User: What surface does this minibinder cover on its target, an amidohydrolase from Paraburkholderia atlantica?

Target: MKCSRRWRPTGSKARASIWRRSVSRTSAARGVLTLLARRIGPLGWHVEIYAASQVIAALANEIGALDVPVVLDHFAMIQTSKGMAQRDLPPIVDLLRSGHAYIKLSAPYRISQGAPNYDYVRPLVRHLAEANPARIVCASDEPGENGPP

Starting binder: QKIKKITDFFIILLRGAKEPLKKLYQELRKDIKEFRKKAKEEGDANVEIHMFLKDGHLFIIIQFFDD

A model of the two together, with the target as the first chain:
């Protein structure tokens, strides 16, 4: 009855503002994915997604509902500085494990410091490969081929 | 000088045969127009959606801004 760390009342104005921005940020992308899911059926297409890992993680269900192969660019933008316990990782790993998505191992400078070896990327690659090695793809990061200009 | 900063984006790229892609683009164009209209009516000015065909690809770029 009394063991409650209630997240409410203090700072409710600031929390409401943060909540509204978060909802708006994913709401538009969710809407577009829903529109695509209704129209793109199994037509021999593939979809490539380049987005921040927190957006991908929040929309994992909608991404998984697309009836075509999905490729997540640049390690799904999972930032190595956030560590392996980051909340973005489980939903993205589930997409990979279930076979809904591929992950393209490209452009390590987008997700990690530590050039030129990028040693912090290795634990992430191991974790992704352990989830589903058949869904790991190596590719170049060429403009216009894998993303917008 | 009121310049919004892009804080994040969501980019979708589809590749497919020319005619099915063109048909998909035309259908989605109507849906996206309605989506933008609803977002504007709800006062959601922090999102822009851009869609275009280029070199056998359909691009959908969703850009997020801070106030």
């Amino acid at each position: 009855m009394k063991c409650s760390r209630r997240w409410r009342p203090t700072g409710s104005k600031a929390r409401a503002s943060i909540w509204r921005r978060s909802v708006s940020r994913t709401s538009a992308a969710r809407g577009v994915l829903t529109l695509l899911a209704r129209r793109i059926g199994p037509l021999g297409w593939h979809v490539e997604i380049y987005a921040a890992s927190q957006v991908i993680a929040a929309l994992a269900n909608e991404i998984g509902a697309l009836d075509v192969p999905v490729v997540l660019d640049h390690f799904a933008m999972i930032q190595t500085s956030k560590g392996m316990a980051q909340r973005d990782l489980p939903p993205i790993v589930d997409l990979l494990r279930s076979g809904h998505a591929y992950i393209k191992l490209s452009a390590p400078y987008r997700i990690s410091q530590g050039a030129p070896n990028y040693d912090y990327v290795r634990p992430l690659v191991r974790h992704l490969a352990e989830a589903n090695p058949a869904r790991i793809v190596c590719a170049s990061d060429e403009p216009g081929e894998n993303g917008p200009p | 000088q009121k310049i919004k900063k892009i804080t994040d984006f969501f980019i979708i790229l589809l590749r497919g045969a020319k005619e099915p892609l063109k048909k998909l683009y035309q259908e989605l164009r109507k849906d996206i127009k309605e989506f933008r209209k609803k977002a504007k009516e709800e006062g959601d000015a922090n999102v822009e959606i851009h869609m275009f065909l280029k070199d056998g690809h359909l691009f959908i770029i969703i850009q997020f801004f801070d106030d």

Reply: It covers a target helix running through A28, V32, L36 and R39, and a neighbouring strand, H46 to Y50. The binder's first strand pairs with that strand, while its helix and sheet enclose the target helix. All structures and binding effects here are computed from models, not measured.

User: What do the binder substitutions L24N and D44E do in the first trial?

Reply: Together they are predicted to be harmful. Binder L24 rests against target R39, I40 and W45, whereas the polar asparagine reaches only L43. Binder E44 also loses the aspartate's hydrogen bond to target S24. Either loss could matter.

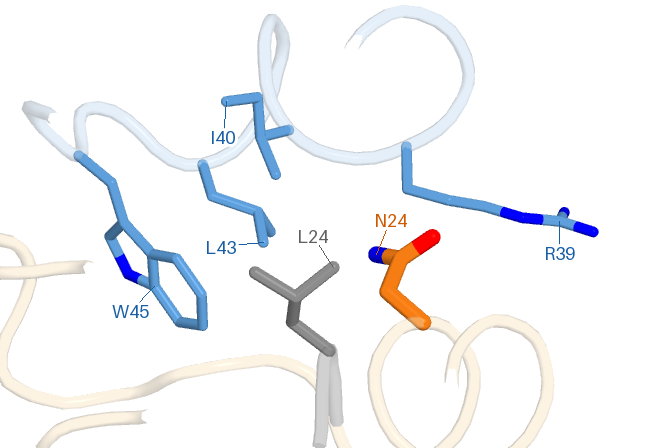
L24N near target R39, I40, L43 and W45, with the old side chain gray, the new orange and target residues blue. Throughout, dashed lines are the polar contacts of just the one model drawn; the discussion ignores those that don't recur across predictions.

User: And D31I with F59V?

Reply: Computed binding goes down sharply, and the model cannot place the binder reliably. Isoleucine cannot keep binder D31's salt bridge to target R39, a plausible cause, though valine also replaces the ring that meets target P148.

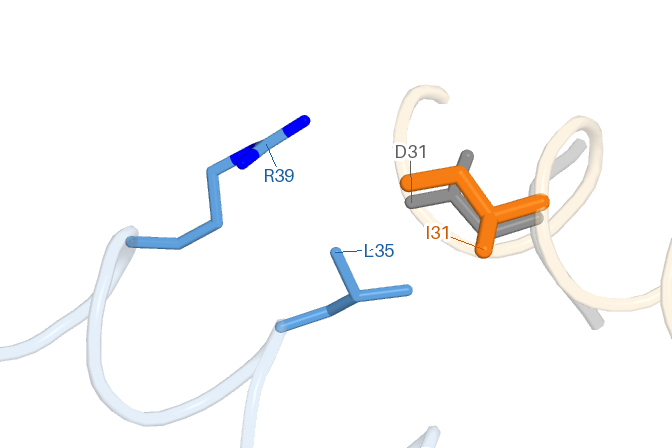
D31I beside target L35 and R39.

User: What about F59Y and F64L?

Reply: The pair is predicted to be harmless, and the baseline stays. Binder Y59 has no consistent target partner, suggesting that the P148 contact is dispensable. Leucine at 64 leans on target R25, as phenylalanine does.

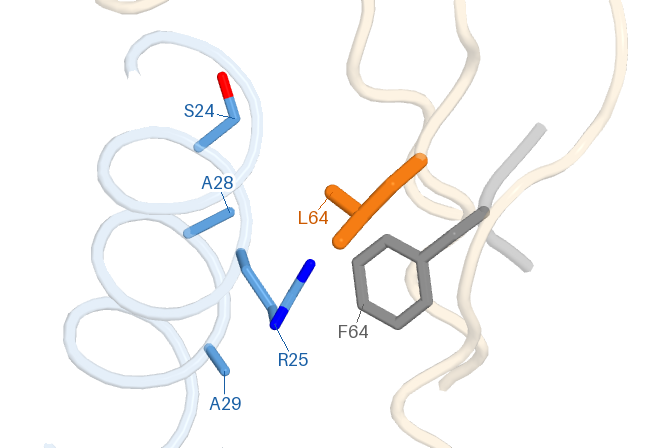
F64L with target S24, R25, A28 and A29.

User: How does L24M with F35Y fare?

Reply: It underperforms in silico. Methionine keeps the leucine's partners, while binder Y35 stays on target G31 but trades A28 for L35. A more flexible chain or a displaced ring might be costly, but the contacts offer no clear explanation.

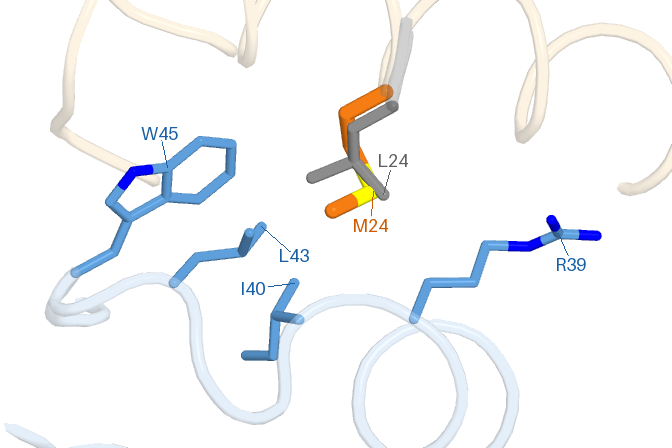
L24M among target R39, I40, L43 and W45.

User: What happens with L13M and L14A?

Reply: Computed binding is about level, so neither is kept. Methionine preserves the backbone hydrogen bond to target E48, which needs no particular side chain. Alanine gives up the leucine's hydrophobic contacts with target L36, I40, W45 and V47, but binder L24 now reaches L36, perhaps compensating.

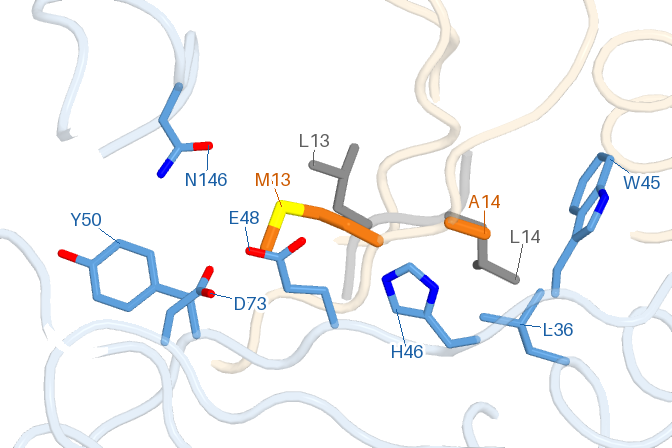
L13M and L14A, with target residues including L36, W45, H46 and E48.

User: And D8Q with L28Y?

Reply: This variant is expected to be a weaker binder. Glutamine loses the aspartate's hydrogen bond to target Q54. Tyrosine adds hydrogen bonds to the backbone of target V32 and L36, but binder L14, R15 and E27 each lose some packing, so the larger ring may disturb its neighbours.

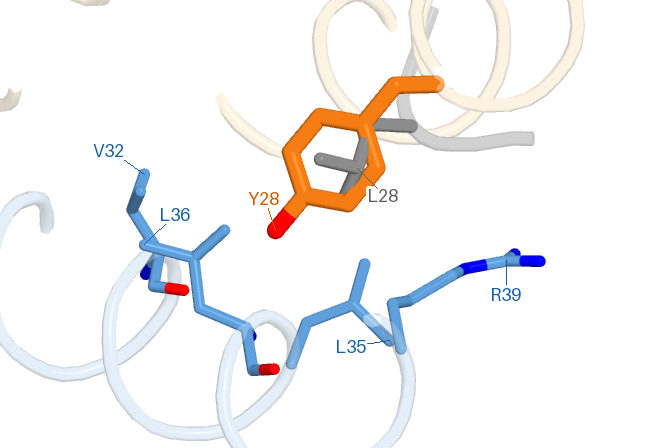
L28Y against target V32, L35, L36 and R39.

User: What does G16M do alongside D44E?

Reply: Computed binding drops steeply. Methionine settles against target W45, which glycine only grazes, while E44 again loses the hydrogen bond to target S24. The binder's loop may need glycine's flexibility, although D44E is also a suspect.

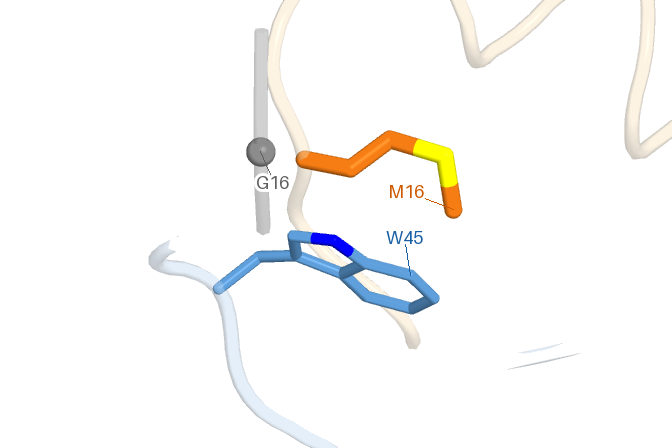
G16M next to target W45.

User: How about L24F and E27T?

Reply: They are predicted to be very harmful. Phenylalanine keeps the leucine's partners and adds target L36, but neutral threonine cannot form binder E27's salt bridge to target R39. The lost charge pair or crowding by the ring could be responsible.

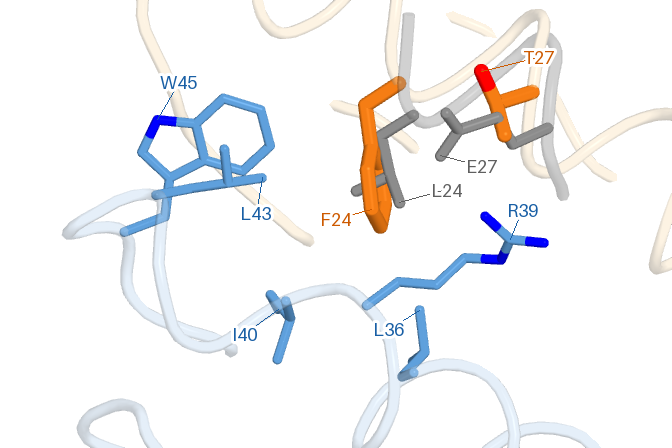
L24F and E27T, with target L36, R39, I40, L43 and W45.

User: What comes of F9L with I12M?

Reply: The design underperforms badly in silico. Leucine only brushes target Y50, where binder F9 rests. Methionine reaches beyond target L36 to V32 and L33, yet binder F10, L13 and L14 all lose contacts, suggesting that the strand fits less snugly.

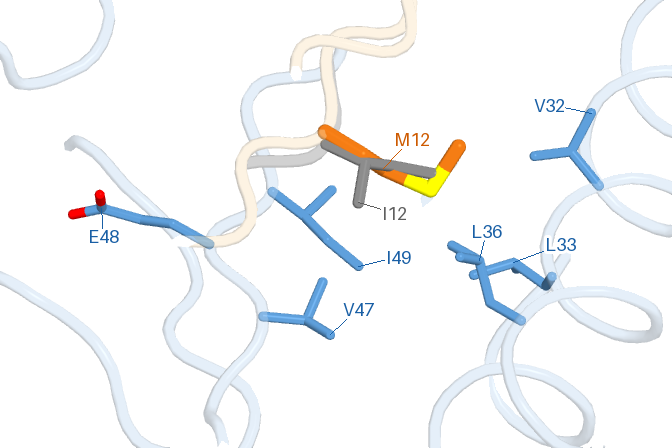
I12M with target V32, L33, L36, V47, E48 and I49.

User: And D8V with I12L?

Reply: This is expected to be a much weaker binder, with no dependable modelled placement. Valine cannot hydrogen-bond to target Q54 as aspartate does. Binder I12, against target L36, has a branched shape that favors strands and may be hard to replace, though neither trial isolates it.

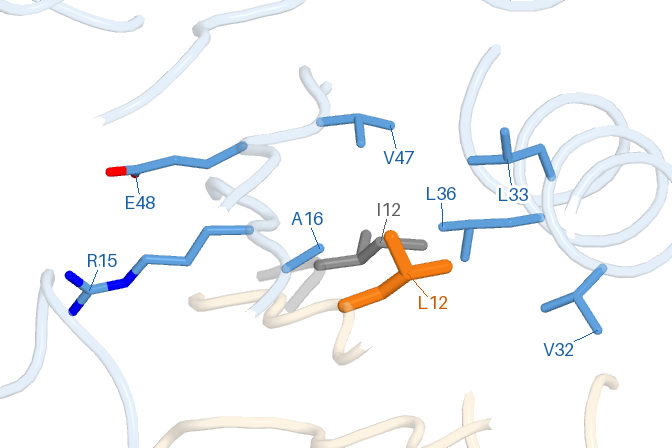
I12L, with target residues including V32, L33, L36 and V47.

User: What about F10E and E27V?

Reply: Computed binding falls a long way, and the binder's position becomes uncertain. Binder F10 fills a hydrophobic pocket formed by target A29, L33, I49, A51, V55 and L59, where a charge should be costly. Valine also removes E27's salt bridge to target R39.

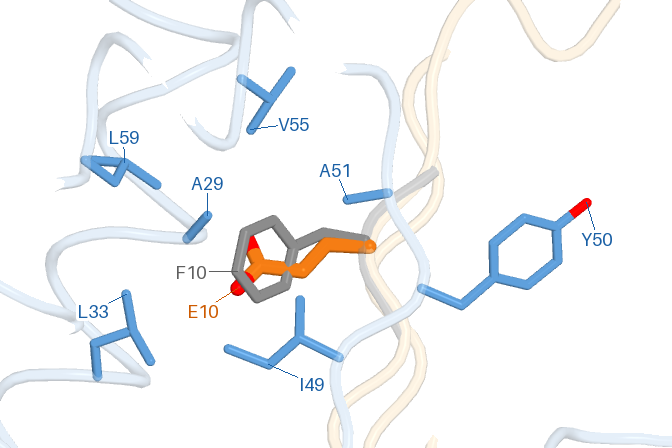
F10E laid onto the earlier design's pose, amid target A29, L33, I49, Y50, A51, V55 and L59.

User: How do R15H and D66E compare with the baseline?

Reply: They are predicted to be harmless but no better, and are not kept. Histidine retains the contact with target H46 and adds hydrogen bonds to its backbone and to target E48. Binder E66 loses the salt bridge to target R25, so gains and losses may cancel.

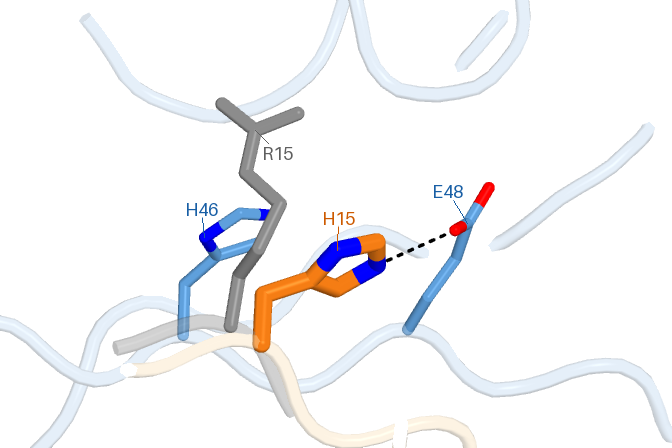
R15H beside target H46 and E48.

User: What do D8M and V47F do?

Reply: The pair outperforms in silico by a wide margin and becomes the baseline. Methionine exchanges the hydrogen bond to target Q54 for packing against A52, Q54 and V55, and its long nonpolar chain may suit this pocket rim. Binder F47 brings a larger surface to target A28, and binder D44 gains a hydrogen bond to target S27. Neither substitution can take sole credit.

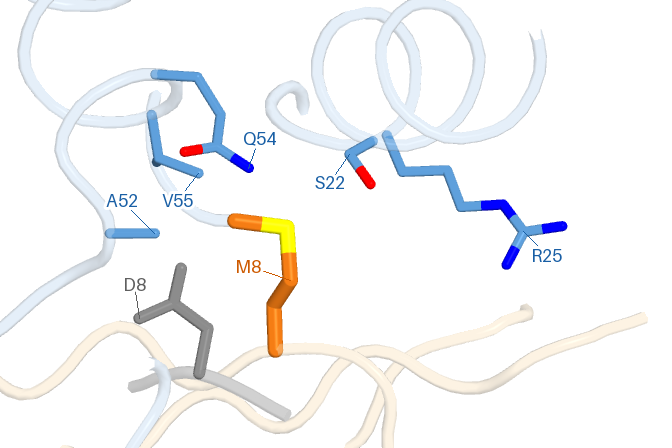
D8M with target S22, R25, A52, Q54 and V55.

User: And K5D with F9M?

Reply: They are predicted to be harmful. Binder position 5 has no stable target contact either way, and both residues at 9 only skim target Y50, A51 and A52. Binder D44 loses its bond to target S27, but the direct contacts explain little.

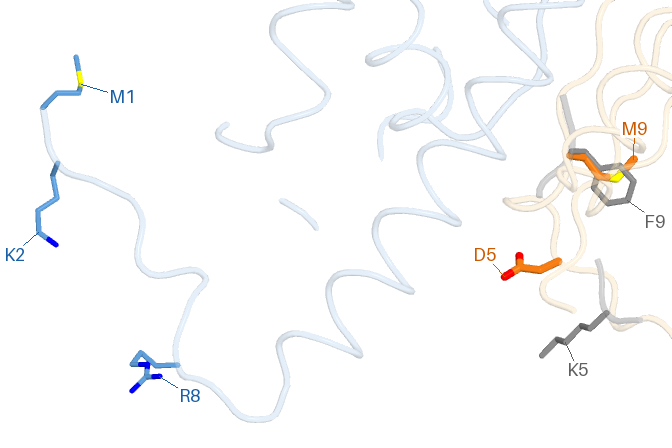
F9M and K5D, with target M1, K2 and R8.

User: What about I11Q and F64R?

Reply: This is expected to be a stronger binder, and both are carried forward. Glutamine keeps the backbone hydrogen bond and packing with target Y50, which binder F9 now also rests against. Arginine retains the contact with target R25 and hydrogen-bonds to the backbone of target S24. That polar anchor may help, though the substitutions are not separated.

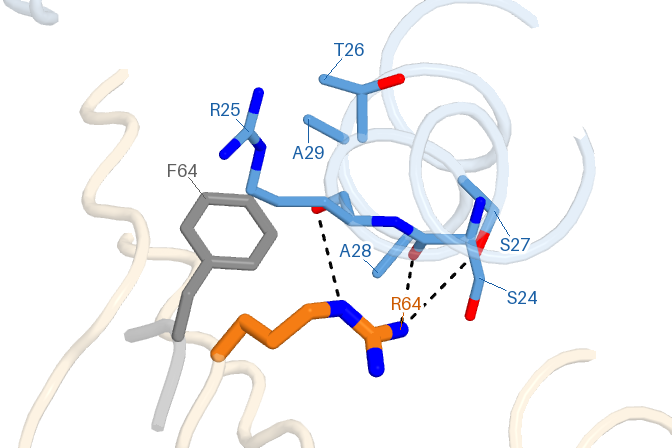
F64R with target S24, R25, T26, S27, A28 and A29.

User: How does L13Y with I60T turn out?

Reply: Computed binding goes down greatly. Tyrosine keeps the pairing with target E48 and reaches target P143, but threonine nearly loses binder I60's contact with target V32. A smaller, polar side chain probably suits that hydrophobic spot poorly, although the tyrosine may contribute.

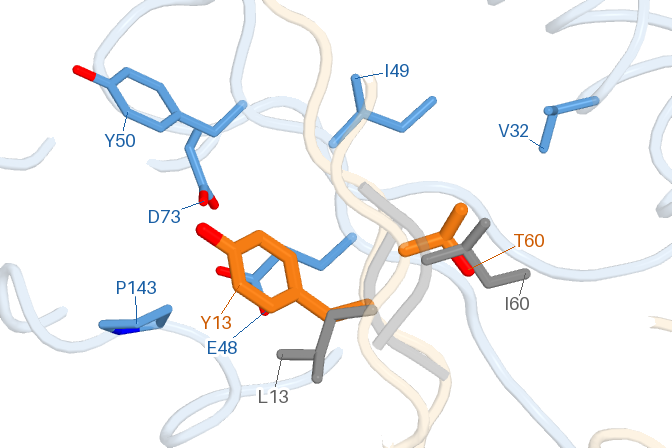
L13Y and I60T, with target V32, E48, I49, Y50, D73 and P143.

User: Which design is best overall?

Reply: The one carrying D8M, V47F, I11Q and F64R, whose predicted binding is far better than the start's, with a confidently modelled interface.

Final binder: QKIKKITMFFQILLRGAKEPLKKLYQELRKDIKEFRKKAKEEGDANFEIHMFLKDGHLFIIIQRFDD

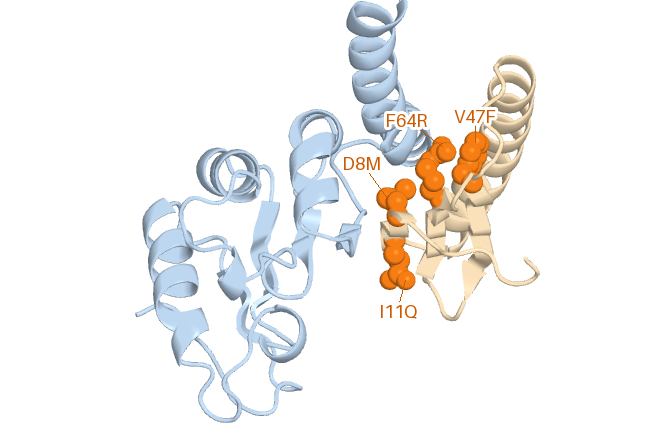
The final complex, with the target pale blue, the binder pale orange and side chains that differ from the start as orange spheres.

User: What does this target want from a binder?

Reply: The predictions favor a strand paired with target H46, E48 and Y50, with binder F10 in the hydrophobic pocket and I12 against target L36. They favor nonpolar cover from binder L24 near target W45, I60 on V32, and F35 and F47 on A28, with acidic binder residues 27 and 31 flanking target R39. At the edges, they favor binder M8 near target V55 and R64 at the S24 backbone, alongside Q11.

Since substitutions come in pairs, individual roles remain inferences. The predictions argue against removing the R39 salt bridges, putting polar side chains at binder positions 10, 24 or 60, or lengthening D44. Extra contacts from bulkier residues do not by themselves improve computed binding.